Client: The site on this HMA domain-containing protein from Bacteroidota mixes hydrophobic side chains with charges and exposed backbone. How can an antibody Fv cover the greasy parts while satisfying the polar ones?

Target: MNTLKFKSNINCTGCLSKVTPVMNDEKAIQQWDVNLEHDDRTLTVETNDLSAEEVQKIVGKVGFKAQLIED

Starting Fv: VH: QVQLVQSGAEVKETGESLNISCKVSGNSSTDYFISWVRQMPGNGLEWMGRIFLGDSFTNYRPSFQGHVTISADKSTSTAYLQWRSLKASDTAMYYCARDELIKLKRIGYNQAFDIWGQGTMVTVSS VL: EIVMTQSPLTLPVTPGAPASISCRSSQSLLRGKENNLLDWYLQKPGQSPQLLIYLASTRFSGVPDRFSGSGSGTDFTLKISRVEAEDVGVYYCMQSNRGGDFGQGTRLEIK

Co-folded model of the target and the binder:
Amino acid sequence: MNTLKFKSNINCTGCLSKVTPVMNDEKAIQQWDVNLEHDDRTLTVETNDLSAEEVQKIVGKVGFKAQLIED
Amino acid sequence: QVQLVQSGAEVKETGESLNISCKVSGNSSTDYFISWVRQMPGNGLEWMGRIFLGDSFTNYRPSFQGHVTISADKSTSTAYLQWRSLKASDTAMYYCARDELIKLKRIGYNQAFDIWGQGTMVTVSS
Amino acid sequence: EIVMTQSPLTLPVTPGAPASISCRSSQSLLRGKENNLLDWYLQKPGQSPQLLIYLASTRFSGVPDRFSGSGSGTDFTLKISRVEAEDVGVYYCMQSNRGGDFGQGTRLEIK
């Protein structure tokens, strides 16, 4: 299980409404969340199988961007 | 209190165009989806598609894509369902519903139809 | 795209008796570890549908606790512990991702 964290432009409840179906469609995502209280709008994704690039592509389908936060 | 108020019943003939509406009234923003749901006489519910009021971002059930057009006017908080050429098989009750985001107590999100319009009966004679 | 199959299609019930409605999906509705994207709706005679249960088991605000939902993956159940006259109507399950697919409905009747 890998936890990927991204700085994102998912900045409002409406943005979450668009992102929710594409994230929930992805069976390789075990859990996900967006911290709307953080300046980075941190997108956290728990997955065994997805790369950062694949997550970026998923949110890109609905017009959002995510930049991997590396340790 | 948020309400979805739909336009009145329509009696039409095949080949005619039609535009029915769903107005969001009360204390509302435009930060949500409105879905359209068809109920043919004596039958169950069928989701047709949805539109985000704020920017007209639209999703269709594939079987309805190209057969109806879903649009919105955010200045009036109104969603529309439109036909260019009605068929007798379009005879049905049409509901609009608000697709509300429900944050889970744990990680994740879900959406549910928490508010429904009163329905618009469309009758198409051949 | 997901086929939702309900049974029975008609359910006659004596007032005060329990009722149970089954819903099966052609694909798993489980997302992640425990989130089942399944809702239940009731359409009373002459009315618009109303939300009863979301996420398979969470009652919507104002729904009496005699209604309960359970199940996971592809098999789900709505139970009414003690049917009342106002519970008459058609019950629909629906998968709740990317729009929705409804079951064909279960008409609950008082006999």

Consultant: All structures and binding effects here are computed, not measured. HC and LC mark the binder's heavy and light chains, and unmarked residues are the target's. Numbering runs sequentially along each chain.

Client: HC Tyr109, in CDR-H3, lies against Leu16, Thr20 and Trp32 and hydrogen-bonds to Asn24 and Asp33. How does HC p.Tyr109Ser affect recognition?

Consultant: Predicted recognition suffers, and no reliable pose emerges. Serine is probably too small to cover that patch.

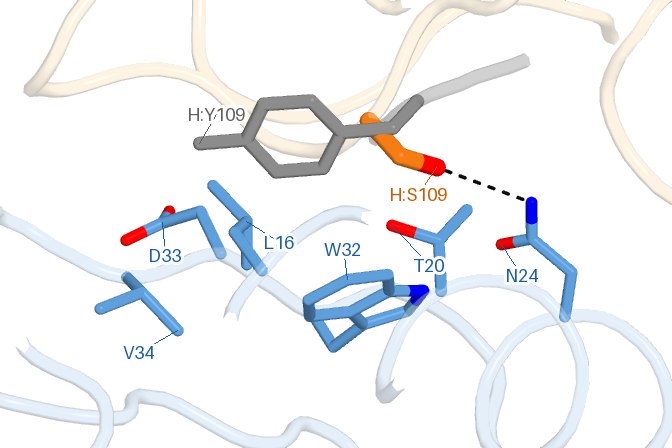
HC p.Tyr109Ser, with the old side chain gray, the new one orange, and target residues including Leu16, Thr20 and Trp32 blue. These views use one predicted model apiece and draw its polar contacts as dashes; the description keeps to bonds found in a majority of the models.

Client: HC Leu101 touches Leu16 and Thr20, and HC Ile107 touches Gln31. What do HC p.Leu101Asp and HC p.Ile107Arg together do to affinity?

Consultant: They sharply reduce predicted affinity, leaving the pose uncertain. Either new charge might be responsible.

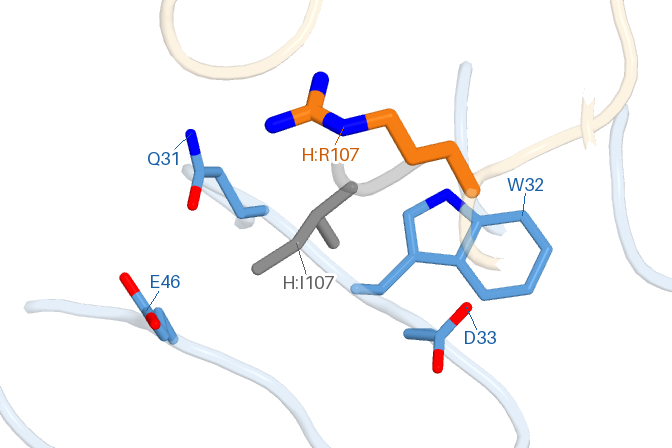
HC p.Ile107Arg near Gln31, Asp33 and Glu46, with the variant laid onto the parent's pose.

Client: Before I order HC p.Ile107Arg alone, does replacing that Gln31 contact hurt binding?

Consultant: No, it is predicted to help, and this variant becomes the parent, the base for further substitutions. Arginine forms salt bridges with Asp33 and Glu46, apparently complementing an acidic patch. That implicates HC Asp101 in the pair's loss.

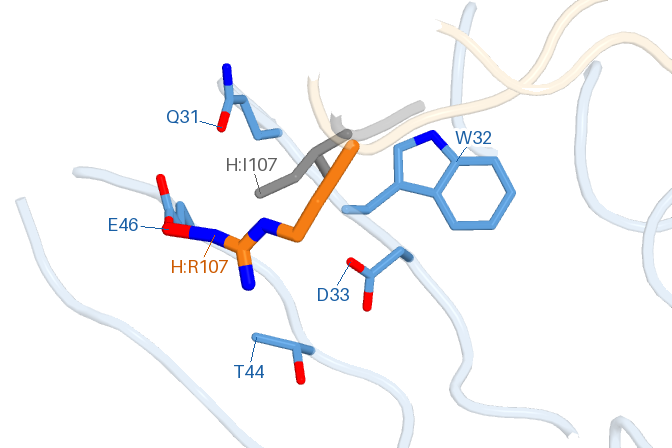
HC p.Ile107Arg beside Gln31, Asp33 and Glu46.

Client: HC Asp55 forms a salt bridge with Lys18, and LC Asn97 hydrogen-bonds to Asp25. How is recognition with HC p.Asp55Leu and LC p.Asn97Gln?

Consultant: Modelled recognition suffers. The pose shifts, HC Leu55 meets Val62, LC Gln97 only grazes Asn24, and HC Phe57 leaves Lys18. Losing both polar pairings plausibly matters, though their shares are unknown.

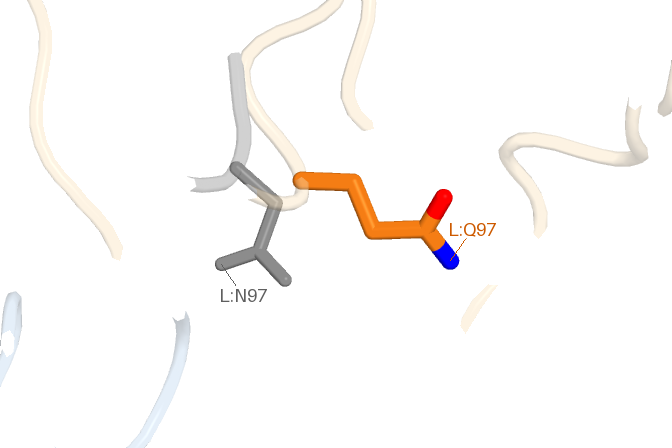
LC p.Asn97Gln, with the parent laid onto the new pose and no target residue close enough to draw.

Client: HC Leu101 rests on Leu16 in this parent. What does HC p.Leu101Glu do to affinity?

Consultant: It greatly reduces computed affinity. Glutamate still reaches Leu16 and hydrogen-bonds to Thr20, but that probably cannot repay stripping water from a charge beside a hydrophobic residue.

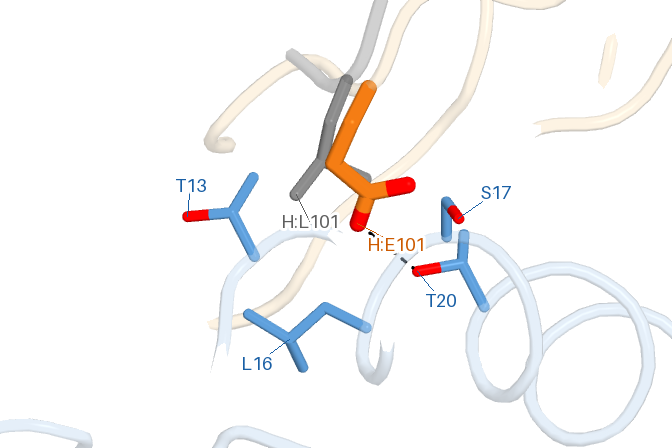
HC p.Leu101Glu beside Thr13, Leu16 and Thr20.

Client: HC Phe33, in CDR-H1, covers Ser17 and Lys18. Would ordering HC p.Phe33Val cost me binding?

Consultant: Yes, predicted binding suffers. Valine only brushes Ser17, so it seems to lack the ring's reach toward this helix.

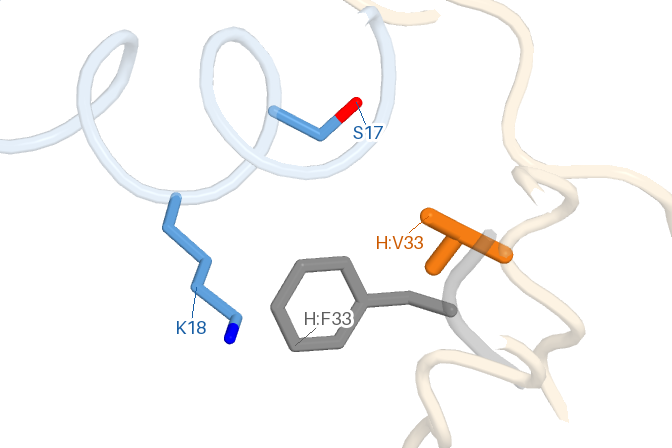
HC p.Phe33Val beside Ser17 and Lys18.

Client: HC Arg50 skims Ser17 and Pro21, while HC Tyr109 covers Leu16, Thr20, Trp32 and Asp33. How do HC p.Arg50Tyr and HC p.Tyr109Ile affect recognition?

Consultant: Predicted recognition suffers badly, with no dependable pose. Isoleucine may be a poor substitute for a flat, hydrogen-bonding side chain, but HC Tyr50 could also contribute.

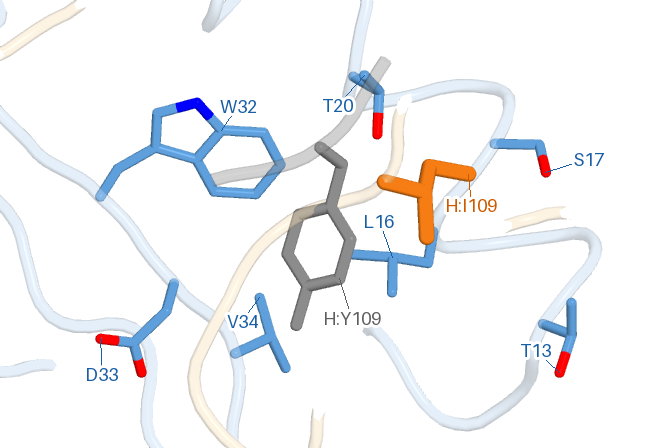
HC p.Tyr109Ile beside Leu16, Thr20 and Trp32.

Client: What does HC p.Leu101Trp, enlarging the side chain against Leu16, do to affinity?

Consultant: Expected affinity falls steeply. Tryptophan leaves Leu16 and hydrogen-bonds to Ser17. Taken with the acidic variants, this suggests that the position needs both hydrophobicity and moderate size.

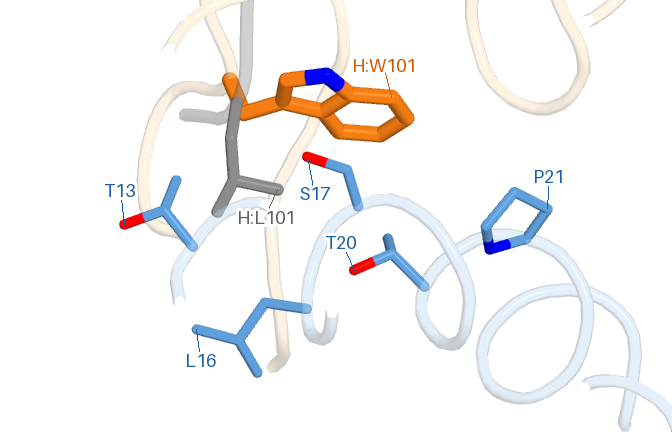
HC p.Leu101Trp beside Leu16, Ser17 and Thr20.

Client: HC Phe57 contacts Lys18 and Val62, and HC Arg106 contacts Gln31. Before I order HC p.Phe57Tyr with HC p.Arg106His, do they hurt binding?

Consultant: No, they are predicted to be essentially neutral, so the parent stays. Tyrosine keeps Lys18 but loses Val62, and histidine makes a backbone hydrogen bond with Gln31. Keeping similar neighbours may explain the tolerance.

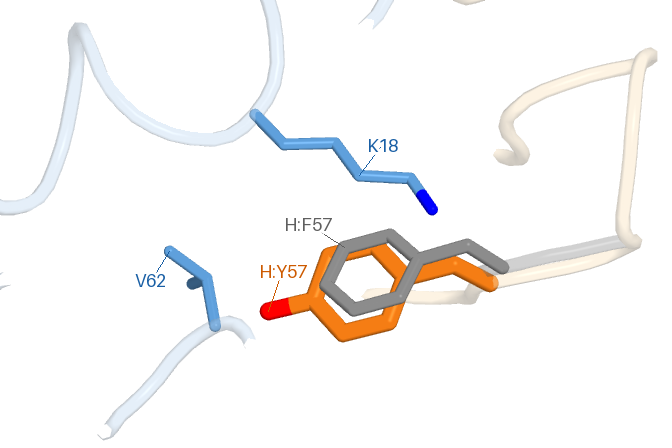
HC p.Phe57Tyr beside Lys18 and Val62.

Client: HC Phe33 sits on Ser17 and Lys18, and HC Gly108 pairs backbone to backbone with Trp32. What happens to recognition with HC p.Phe33Met and HC p.Gly108Leu?

Consultant: Modelled recognition declines. Methionine keeps both contacts, while leucine loses the backbone bond and scarcely reaches Gln31 and Trp32. Disrupted pairing is a plausible cause, though neither substitution is isolated.

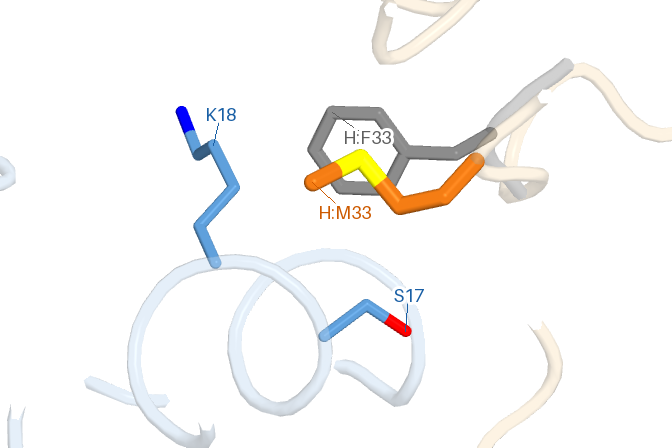
HC p.Phe33Met beside Ser17 and Lys18.

Client: In CDR-L1, LC Arg31 hydrogen-bonds to the Asn24 backbone, and LC Leu37 leans on the same residue. What do LC p.Arg31Lys and LC p.Leu37Phe do to affinity?

Consultant: They raise predicted affinity, and both join the parent. Lysine bonds to the backbones of Asn24, Glu26 and Ile29, while phenylalanine lies against Asn24. A compact ammonium group may suit those clustered carbonyls, and the ring may pack better, but the credit belongs to the pair.

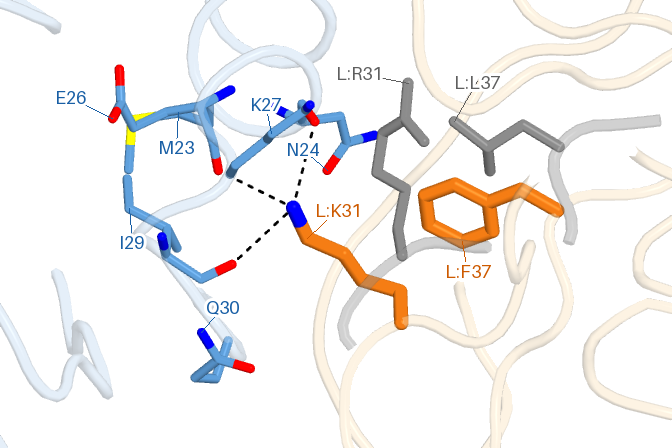
LC p.Arg31Lys and LC p.Leu37Phe beside Asn24, Glu26 and Ile29.

Client: HC Gln111 hydrogen-bonds to the Ser17 backbone and touches Thr20 and Pro21. How does HC p.Gln111Leu affect recognition?

Consultant: Predicted recognition improves, making this the parent. Leucine gives up the hydrogen bond but stays on Thr20 and Pro21, and HC Leu101 gains Thr13. Threonine's methyl group and proline's ring probably prefer a nonpolar neighbour.

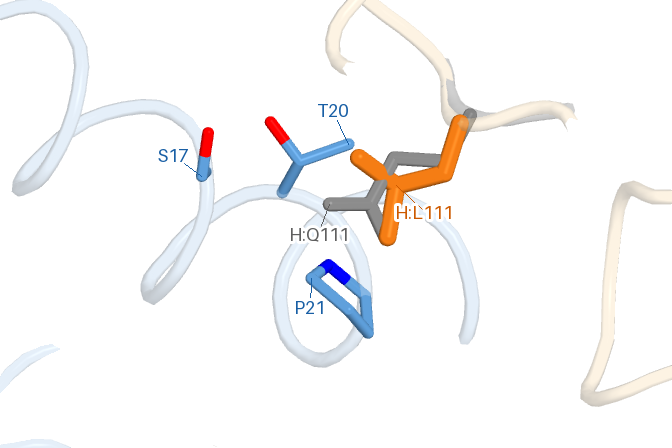
HC p.Gln111Leu beside Ser17, Thr20 and Pro21.

Client: HC Asn110 hydrogen-bonds to Asn24. If HC p.Asn110Thr goes on my order sheet, does binding suffer?

Consultant: No, computed binding is about the same, and the parent stays. Threonine only skims Thr20 and Asn24, but HC Gly108 regains its backbone bond with Trp32, perhaps compensating.

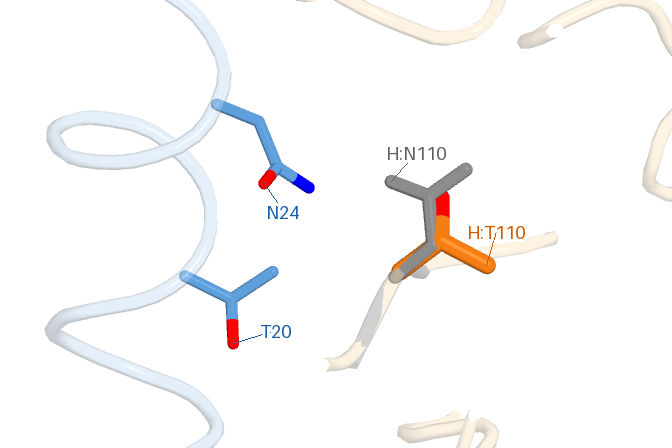
HC p.Asn110Thr beside Thr20 and Asn24.

Client: HC Phe33 now spans Ser17, Lys18 and Pro21, while LC Asn97 grazes Asn24 and Asp25. What do HC p.Phe33Lys and LC p.Asn97Asp do to affinity?

Consultant: They greatly reduce predicted affinity, and no trustworthy pose remains. Each could put a like charge near Lys18 or Asp25, so repulsion may compound the loss of the ring.

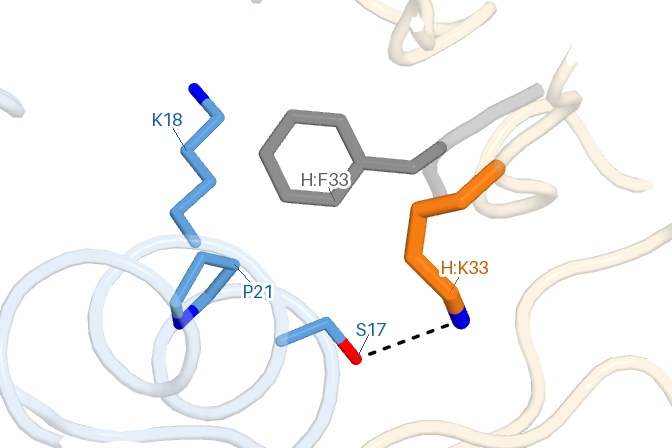
HC p.Phe33Lys beside Ser17, Lys18 and Pro21.

Client: HC Lys103 has no lasting target contact, and LC Asn97 hardly meets Asn24 and Asp25. Would ordering HC p.Lys103Arg with LC p.Asn97Leu hurt binding?

Consultant: No, the prediction is essentially neutral, and neither is kept. Arginine stays unengaged and leucine stays marginal, suggesting that these side chains contribute little.

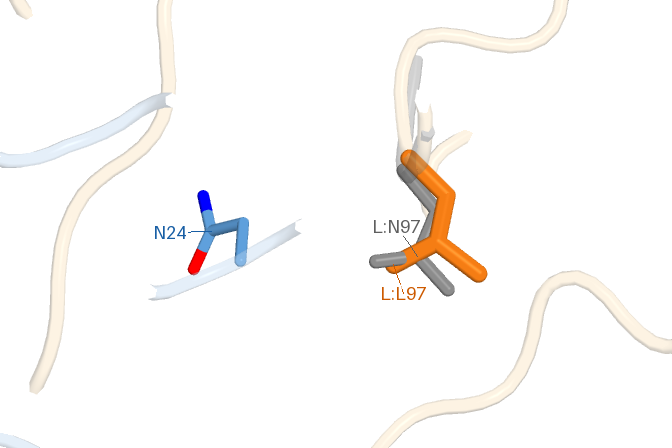
LC p.Asn97Leu beside Asn24.

Client: HC Phe33 covers Ser17, Lys18 and Pro21, and HC Tyr109 covers Leu16 and Trp32. How is recognition with HC p.Phe33Thr and HC p.Tyr109Asp?

Consultant: Modelled recognition suffers severely, and the pose is unresolved. Removing both rings likely strips away central packing, consistent with the earlier single substitutions.

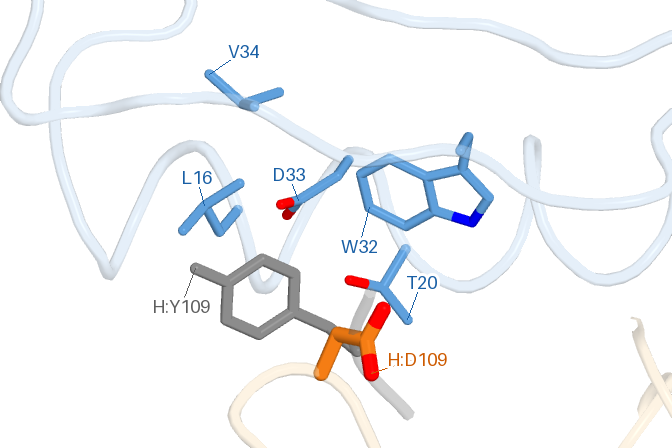
HC p.Tyr109Asp near Leu16, Thr20 and Trp32, with the variant laid onto the parent's pose.

Client: HC Gly108 makes a backbone hydrogen bond with Asp33. What does HC p.Gly108Ala do to affinity?

Consultant: It reduces predicted affinity. Alanine holds no stable contact, and HC Leu101 loses Thr13, although HC Arg107 and HC Tyr109 gain interactions with Asp33. Glycine probably permits a close approach or loop shape that even a methyl group disturbs.

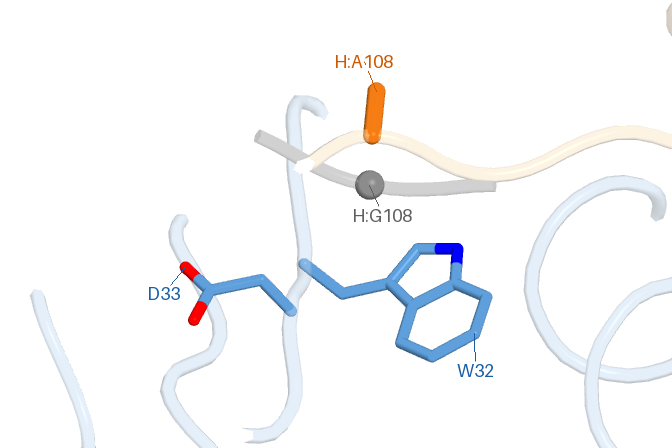
HC p.Gly108Ala beside Trp32 and Asp33.

Client: Which design is best overall?

Consultant: The parent carrying HC p.Ile107Arg, HC p.Gln111Leu, LC p.Arg31Lys and LC p.Leu37Phe. Its predicted binding is far better than the starting design's, and its interface is modelled with confidence.

Final Fv: VH: QVQLVQSGAEVKETGESLNISCKVSGNSSTDYFISWVRQMPGNGLEWMGRIFLGDSFTNYRPSFQGHVTISADKSTSTAYLQWRSLKASDTAMYYCARDELIKLKRRGYNLAFDIWGQGTMVTVSS VL: EIVMTQSPLTLPVTPGAPASISCRSSQSLLKGKENNFLDWYLQKPGQSPQLLIYLASTRFSGVPDRFSGSGSGTDFTLKISRVEAEDVGVYYCMQSNRGGDFGQGTRLEIK

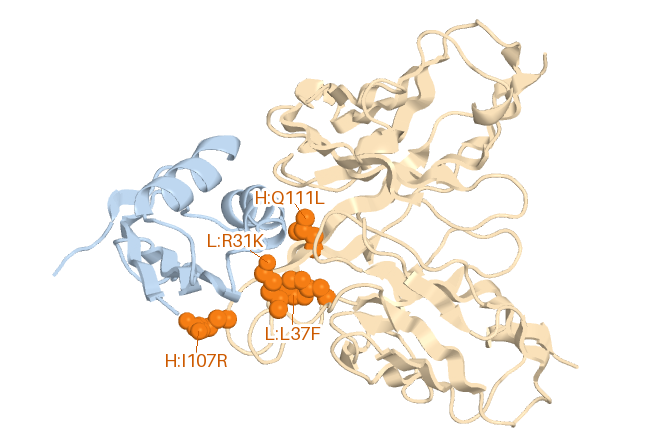
The whole final complex, with the target pale blue, the binder pale orange and the substituted side chains as orange spheres.

Client: So what does this target want from a binder?

Consultant: The predictions favor a nonpolar centre on the helix. That means aromatic rings at HC 33, over Ser17, Lys18 and Pro21, and at HC 109, against Leu16 and Trp32, with leucines at HC 101 and HC 111. Along the strand, they favor glycine at HC 108 for backbone bonding and arginine at HC 107 for Asp33 and Glu46. Around Asn24, they favor LC Lys31 together with LC Phe37. The salt bridge from HC Asp55 to Lys18 looks worth keeping, though that evidence comes from a paired substitution.

They argue against acids or great bulk at HC 101, any side chain at HC 108, and small or charged replacements for the two rings. Extra hydrogen bonds are not expected to rescue a side chain that fits the hydrophobic centre poorly.